# Editing a helical minibinder against an RRM domain of yeast HRB1

The site on this RRM domain of HRB1, an SR-type shuttling mRNA binding protein from Saccharomyces cerevisiae, posed a mixed chemical problem. A helix presented a tryptophan beside both positive and negative charges, a strand offered polar side chains and backbone groups, and a glycine-rich loop lay beyond. A binder had to cover nonpolar surface while finding partners for the polar groups it shielded from water.

Target sequence: HEVIVKNLPASVNWQALKDIFKECGNVAHADVELDGDGVSTGSGTVSFYDIKDLHRAIEKYNGYSIEGNVLDVKSKES

Starting 76-residue minibinder: QSALERLKREFFRIQFRNYGSPFRRDLRFIRRRVRRRNPGASKAEIRRLIRREQARYLQEIYDYFEDDFEQFLAQQ

Co-folded model of the target and the binder:
Amino acid sequence: HEVIVKNLPASVNWQALKDIFKECGNVAHADVELDGDGVSTGSGTVSFYDIKDLHRAIEKYNGYSIEGNVLDVKSKES
Amino acid sequence: QSALERLKREFFRIQFRNYGSPFRRDLRFIRRRVRRRNPGASKAEIRRLIRREQARYLQEIYDYFEDDFEQFLAQQ
Repeated sequence: HEVIVKNLPASVNWQALKDIFKECGNVAHADVELDGDGVSTGSGTVSFYDIKDLHRAIEKYNGYSIEGNVLDVKSKES
Repeated sequence: QSALERLKREFFRIQFRNYGSPFRRDLRFIRRRVRRRNPGASKAEIRRLIRREQARYLQEIYDYFEDDFEQFLAQQ
């Protein structure tokens, strides 16, 4: 049960991403994509154990603003 | 060794296992960044800088997991 998160501020590392989404439920994994220099691309993934927490995460954080960045949070496409 | 200390050790072991891939990646980028930013430095200087930066990162991760453990306990 994964969401893809886009437009994350550069200040949000994988620890911060985990902490943000912990508000929605039990986070199984979180990571932020880095370029070849170790700099965030603004994209990340978060997985939950429970599908209800995934839906809660989308409701809460899609369109949410962090440091002036409006987040795009969607379920991972099959 | 108390039961709490044993529980904390097990919690940390699980966290490092679950987040091992991003953790190891961050350590590798620290090494690359140090080399990139110090092109004229000696081999010994580079090694010293890498150790210092990686130790700082490890302490940050340890502090993060300790805080996470305290939140875990509060939910029990």

Every structure and effect reported here came from computational prediction, not measurement. In the starting model, binder helix 1 ran past target W14, the strand around D31 and the loop from L34 to G38. Helix 2 faced the target helix bearing W14, Q15, K18, D19 and K22. Each candidate was made from the best design so far, called the template, and compared with it.

## D26W+R32T

D26W+R32T in the binder gave what was likely a far poorer binder than the template. On helix 1, D26 had hydrogen bonded to target W14, and R32 to the backbone of target G36. The candidate could not be placed reliably. A bulky indole and a short threonine plausibly disrupted both bonds, but their effects could not be separated. Neither edit was kept.

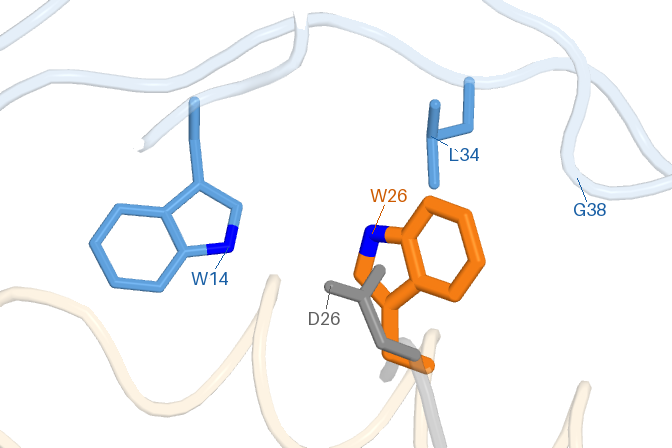
Binder D26W beside target W14, L34 and G38, with the old side chain gray, the new one orange and target residues blue. Throughout, dashed lines are the polar contacts of just the one model drawn; the description keeps to bonds found in a majority of the models.

## Y57E

Within the binder, the Y57E change sharply decreased predicted affinity. Y57, on helix 2, had only grazed target W14 and Q15, and the glutamate version had no trustworthy binding geometry. Such light contact did not explain so large a loss. The template kept its tyrosine.

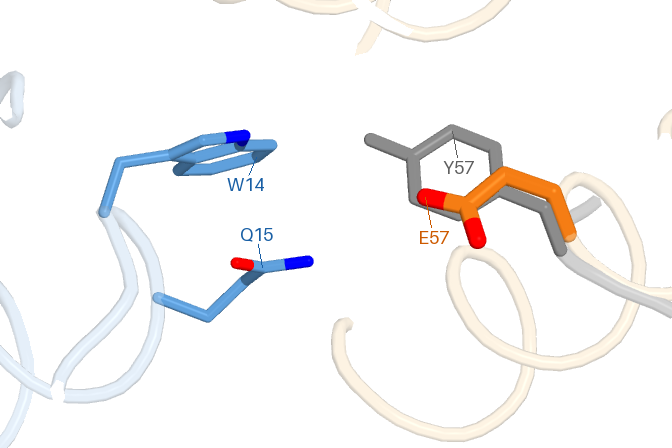
Binder Y57E laid onto the earlier design's pose, beside target W14 and Q15.

## R25H+D68E

Basically, R25H+D68E pushed predicted binding far downward. R25 on helix 1 had formed a salt bridge with target D31 and rested against L34, while D68 on helix 2 had paired with target K18 and K22. No dependable complex emerged. Histidine, shorter and mostly neutral, seemed a poor substitute for arginine, although the longer acid could also have contributed. Both edits were dropped.

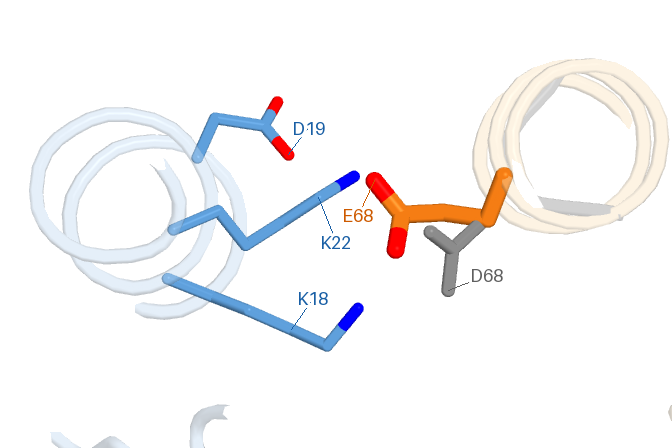
Binder D68E laid onto the earlier design's pose, near target K18, D19 and K22.

## N18E+R36G

With N18E+R36G, the candidate was likely a much poorer binder than the template. On helix 1, N18 had brushed target H29 and R36 had lacked a consistent partner. The new placement was uncertain, and the old contacts offered little explanation, though glycine can destabilize a helix. The template stood.

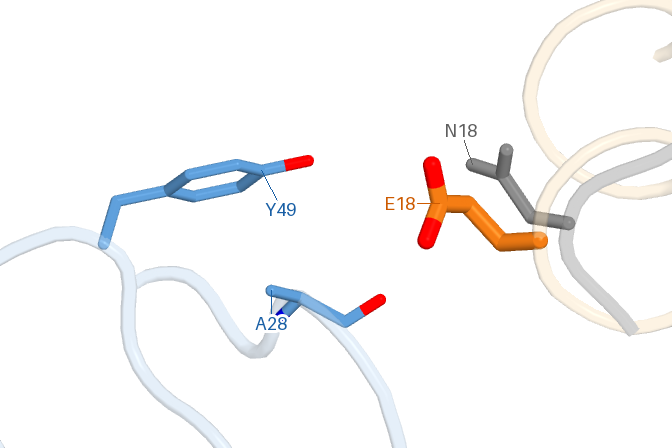
Binder N18E with target A28 and Y49.

## P22H+F29Q

The P22H+F29Q change left predicted affinity about the same. On helix 1, H22 preserved proline's contacts with target W14 and D31 and added hydrogen bonds to D31 and the A30 backbone. Binder F29 had covered target L34, G36, D37 and G38, whereas Q29 reached only G38. Binder F23 also met target W14, while binder Y19 left target A30. New polar bonds may have offset reduced loop coverage. The pair was not carried forward.

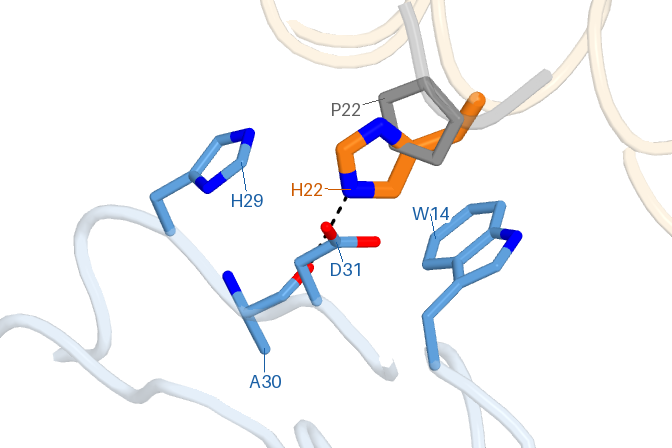
Binder P22H with target W14, H29, A30 and D31.

## Y19T+F29N

Y19T+F29N drove modelled binding steeply downward. Both edits removed aromatic rings from helix 1: Y19 had nestled among target W14, K18, H29 and A30, and F29 had lain across the target loop. The candidate found no convincing position. Small polar side chains probably could not cover the same surface, but neither edit could be blamed alone. Both were discarded.

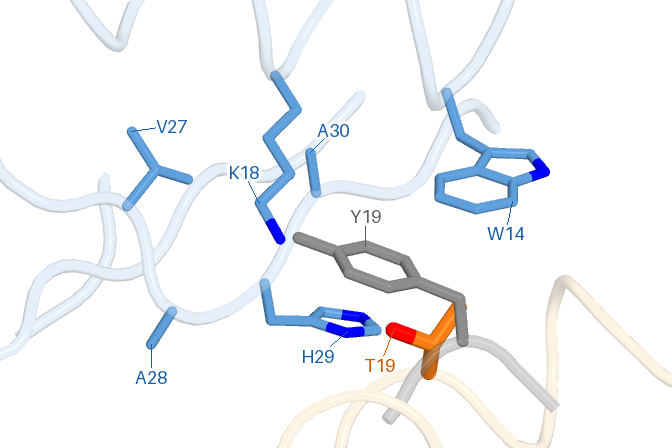
Binder Y19T with target W14, K18, H29 and A30.

## Y64L+D67R

Y64L+D67R yielded what was likely a far better binder than the template. On helix 2, Y64 had contacted target Q15 and D19, hydrogen bonding to the Q15 backbone and to D19. L64 gave up those bonds and settled against target W14 and Q15. Binder D67 had had no regular partner, but R67 formed a salt bridge with target D19, despite nearby positive K18 and K22. Binder R25 gained a hydrogen bond to the target V32 backbone, while binder D68 came near the like-charged target D19.

The edits may have divided the work, with leucine covering the indole and arginine taking over the acid that tyrosine had released. Neither was tested alone. This candidate became the template.

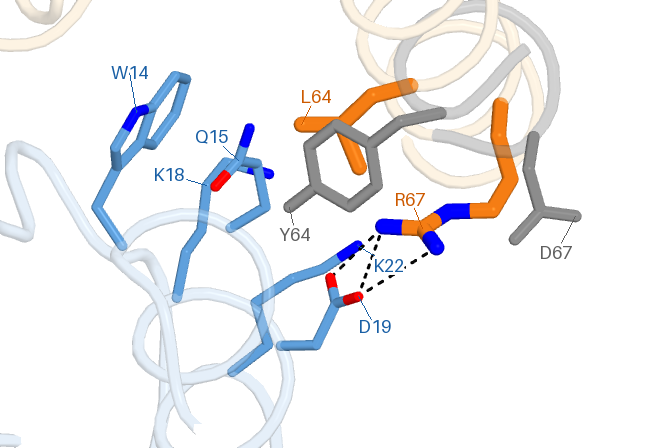
Binder Y64L+D67R with target W14, Q15, K18, D19 and K22.

## F29G+Q54R

Within the binder, F29G+Q54R greatly decreased expected affinity. G29 lost the phenylalanine's hold on the target loop, while position 54 on helix 2 made no lasting contact before or after. Hydrogen bonds shifted elsewhere: some appeared, but those from binder N18 to target Y49 and binder R25 to target V32 disappeared. Removing the side chain entirely may have both uncovered the loop and loosened helix 1. The edits were not retained.

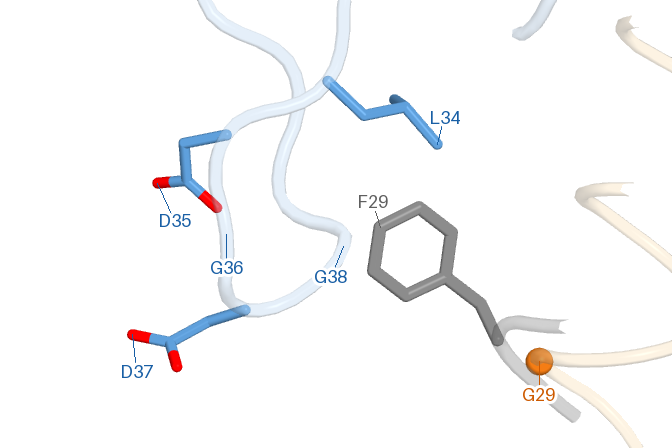
Binder F29G beside target L34, D35, G36, D37 and G38.

## I61V

Basically, I61V pushed predicted binding downward. I61 on helix 2 had touched both target W14 and Q15, whereas valine, one carbon smaller, reached only W14. Among other shifts, binder F65 gained contact with target W14 and binder N18 lost its bond to target Y49. Reduced coverage of target Q15 was a plausible cause. Isoleucine stayed.

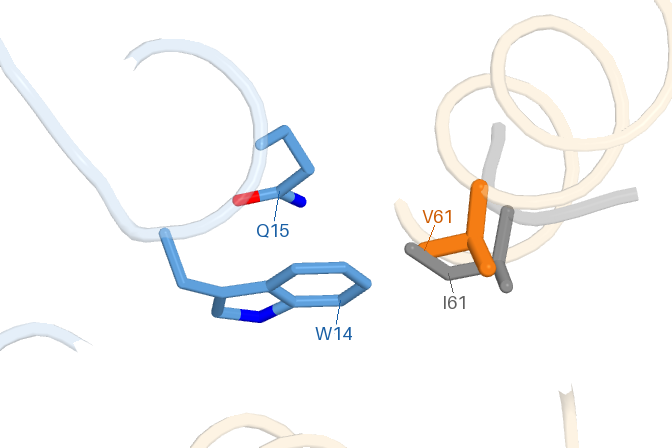
Binder I61V with target W14 and Q15.

## P22N

P22N produced a likely better binder than the template. On helix 1, N22 still lay against target W14 and D31, and added hydrogen bonds to H29, D31 and the A30 backbone. Binder Y19 also bonded to that backbone and binder F23 met target W14, although binder Q71 lost a hydrogen bond to target K22.

Asparagine's amide can both donate and accept hydrogen bonds, which probably suited the polar strand better than proline's ring. Removing proline may also have eased the local helix geometry. The edit entered the template.

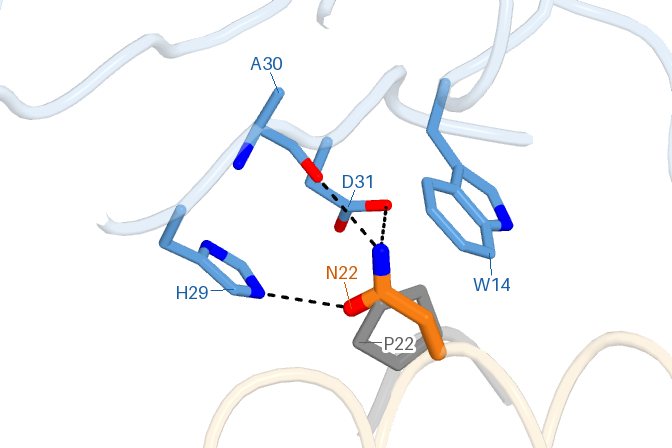
Binder P22N with target W14, H29, A30 and D31.

## R25T+F29Y

The R25T+F29Y change decreased computed affinity severely. Binder R25 had engaged target D31 and L34, and binder F29 the loop, but the new contacts could not be assigned with confidence. Threonine lacks arginine's charge and reach, so a lost salt bridge was a reasonable inference, though tyrosine's added hydroxyl could also have mattered. The template was unchanged.

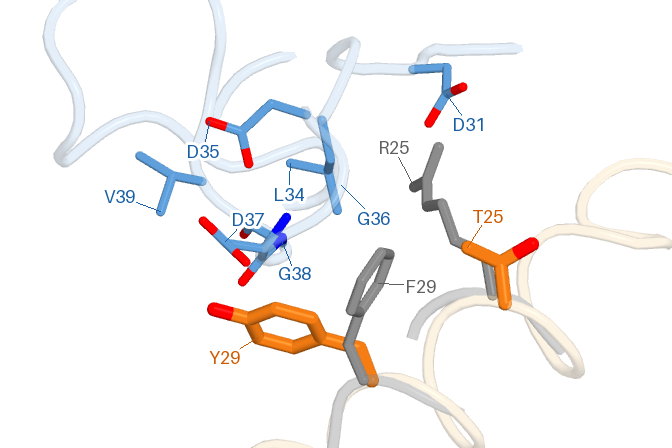
Binder R25T+F29Y laid onto the earlier design's pose, with target D31 and L34 through V39.

## Y19L+R32K

Y19L+R32K sent predicted binding far downward. In the template, Y19 combined broad surface contact with hydrogen bonds to target K18 and the A30 backbone, while binder R32 bonded to the target G36 backbone. The modelled complex was too uncertain to inspect. Leucine preserved nonpolar character but offered neither ring nor hydroxyl, and lysine may have missed arginine's backbone partner. Neither was adopted.

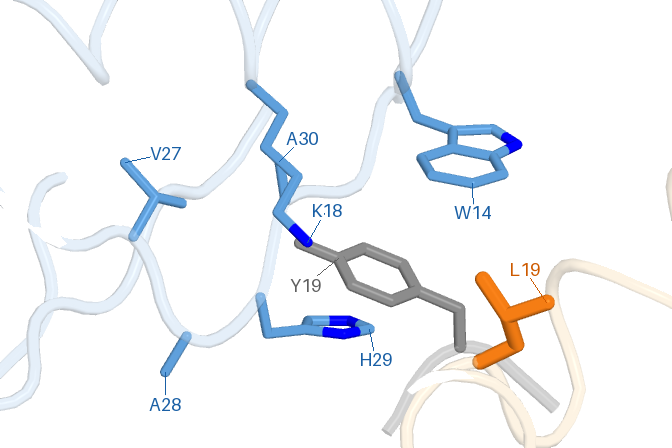
Binder Y19L with target W14, K18, H29 and A30.

## R25F+R36M

With R25F+R36M, the binder was likely far poorer than the template. Helix 1 lost two positive charges: R25 had paired with target D31, and R36 had just skimmed target D37. No reliable arrangement was found. Phenylalanine might still have met target L34, but it could not supply a salt bridge. Both arginines remained in the template.

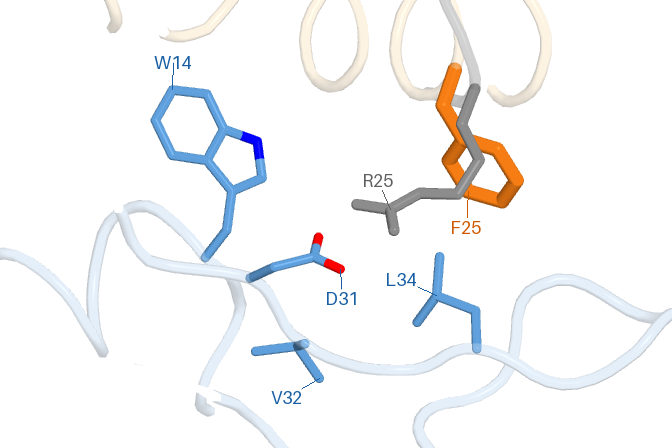
Binder R25F with target W14, D31, V32 and L34.

## F16Q+Y19H

Within the binder, F16Q+Y19H strongly decreased predicted affinity. H19 remained against target W14, K18 and H29, but lost the A30 contact and both of tyrosine's hydrogen bonds. Binder N22 also lost its bond to target D31, while new bonds joined binder Q15 to target K18 and binder Y57 to target W14. The smaller ring seemed unable to span the site. Position 16 on helix 1 never consistently met the target, though an effect on the binder's fold remained possible. The pair was set aside.

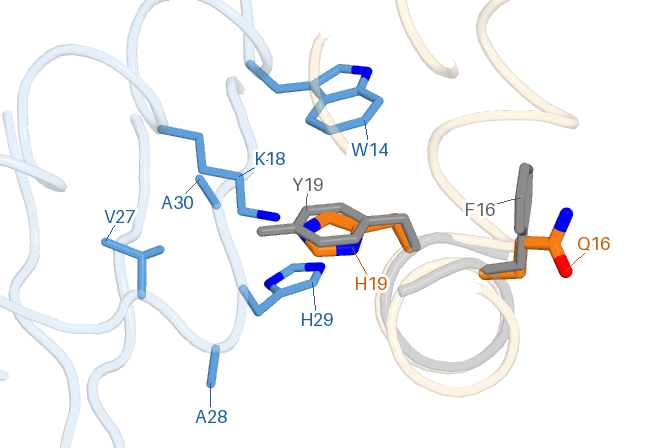
Binder F16Q+Y19H with target W14, K18, H29 and A30.

## Y19N+I61V

Basically, Y19N+I61V pushed expected binding a long way downward. Binder N19 retained target W14 and the A30 backbone bond but no longer reached K18 or H29. Binder V61 again lost target Q15, and binder N22 lost its bond to target D31. Since I61V alone had cost less on an earlier template, the missing tyrosine ring probably added to the damage. Neither edit was kept.

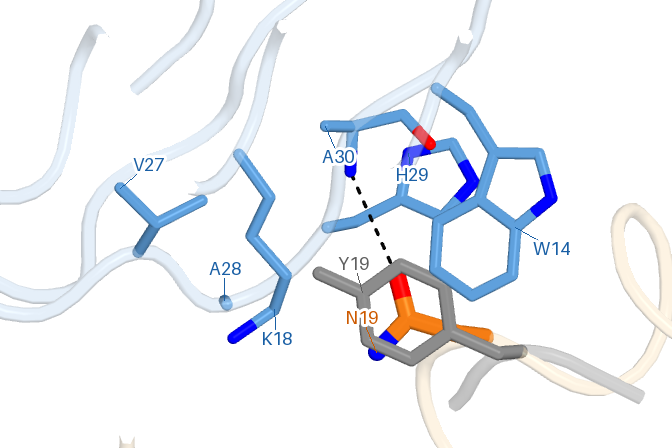
Binder Y19N with target W14, K18, H29 and A30.

## F29V+Q71D

F29V+Q71D gave a likely better binder than the template. Binder V29 touched only target G38, giving up most of phenylalanine's loop coverage. On helix 2, Q71 had leaned against target K22 and bonded to its backbone, whereas D71 formed a salt bridge with it. The charge pair may have outweighed the lost surface, though neither edit was isolated. An aromatic ring at binder position 29 was evidently dispensable in this setting. Both edits joined the template.

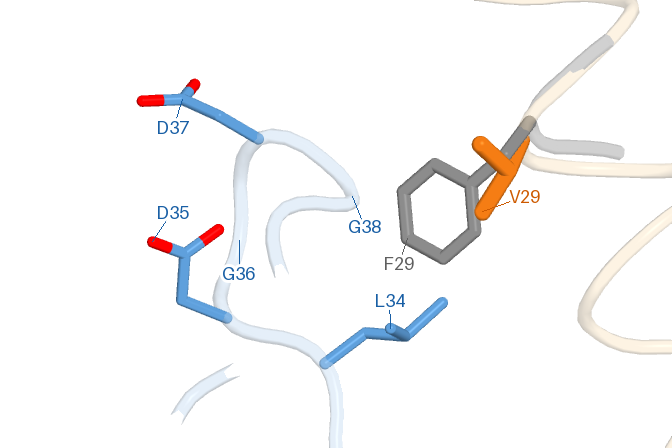
Binder F29V beside target L34, D35, G36, D37 and G38.

## E60S+I61V

The E60S+I61V change did not appreciably alter predicted affinity. On helix 2, V61 once more lost target Q15, but S60 hydrogen bonded to that residue, where E60 had had no stable partner. Binder Y57 also bonded to target W14. These additions may have compensated for the smaller side chain. The template kept E60 and I61.

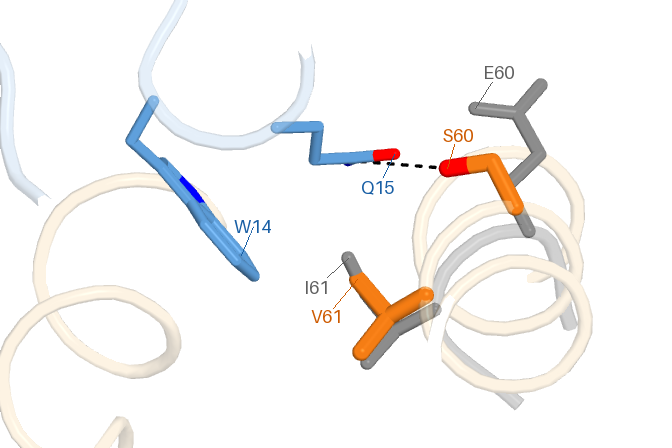
Binder E60S+I61V with target W14 and Q15.

## D26M+R33L

D26M+R33L pushed modelled binding sharply downward. On helix 1, M26 lost aspartate's hydrogen bond to target W14 and only grazed L34. Binder L33 brushed target D37, where R33 had made no persistent contact. Binder R36 gained a salt bridge with target D37, but binder F23 left target W14 and binder Y19 lost its bond to target A30. Losing an acceptor for the indole NH would also fit the D26W result, though both candidates carried second edits. The pair was dropped.

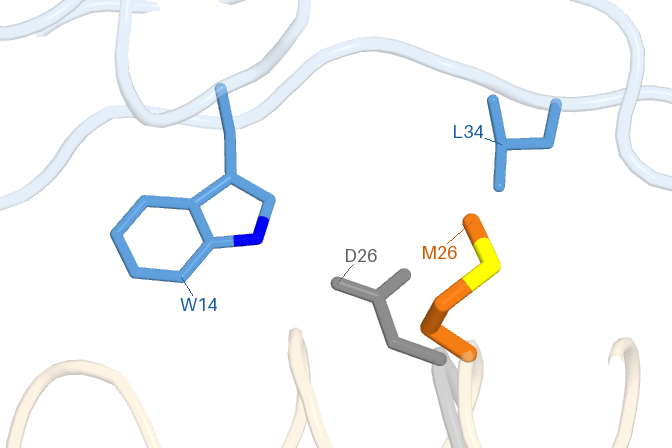
Binder D26M with target W14 and L34.

## P22N+F29V+Y64L+D67R+Q71D

The best design overall carried these five edits and was predicted to bind far better than the starting design, with a confidently modelled interface.

Final sequence: QSALERLKREFFRIQFRNYGSNFRRDLRVIRRRVRRRNPGASKAEIRRLIRREQARYLQEIYDLFERDFEDFLAQQ

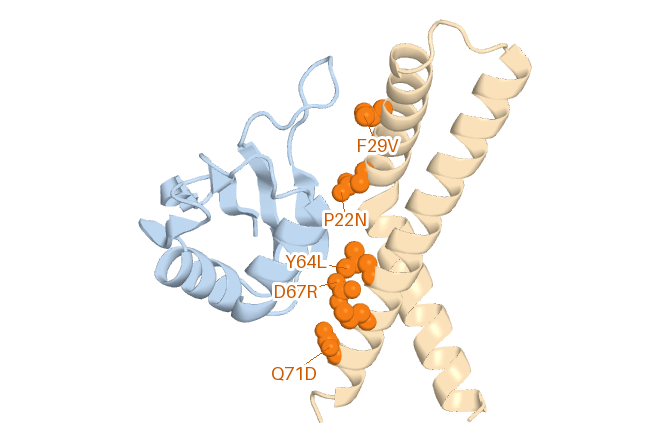
The whole final complex, with the target pale blue, the binder pale orange and side chains that differ from the start as orange spheres.

## What the target wanted from a binder

The predictions favored surrounding target W14 with binder Y19, N22, F23, I61 and L64, with D26 accepting a hydrogen bond from the indole. Along the target strand, they favored tyrosine's broad ring at binder position 19, an amide at 22 and a long positive side chain at 25 to pair with target D31. Binder N18 added hydrogen bonds to target A28, H29 and Y49. Beside the loop, valine sufficed at binder position 29 when accompanied by D71.

On helix 2, the predictions favored aliphatic side chains at 61 and 64, and acids at 68 and 71 facing the target's lysines. Binder R67 arrived together with L64, but its salt bridge to target D19 was not among the final contacts, leaving its contribution uncertain.

The predictions argued against replacing binder Y19, R25 or D26, or placing glycine at 29 or 36, although all of that evidence came from paired edits. Single edits warned against glutamate at 57 and against shortening I61, a change tolerated only when another side chain took up contact with target Q15.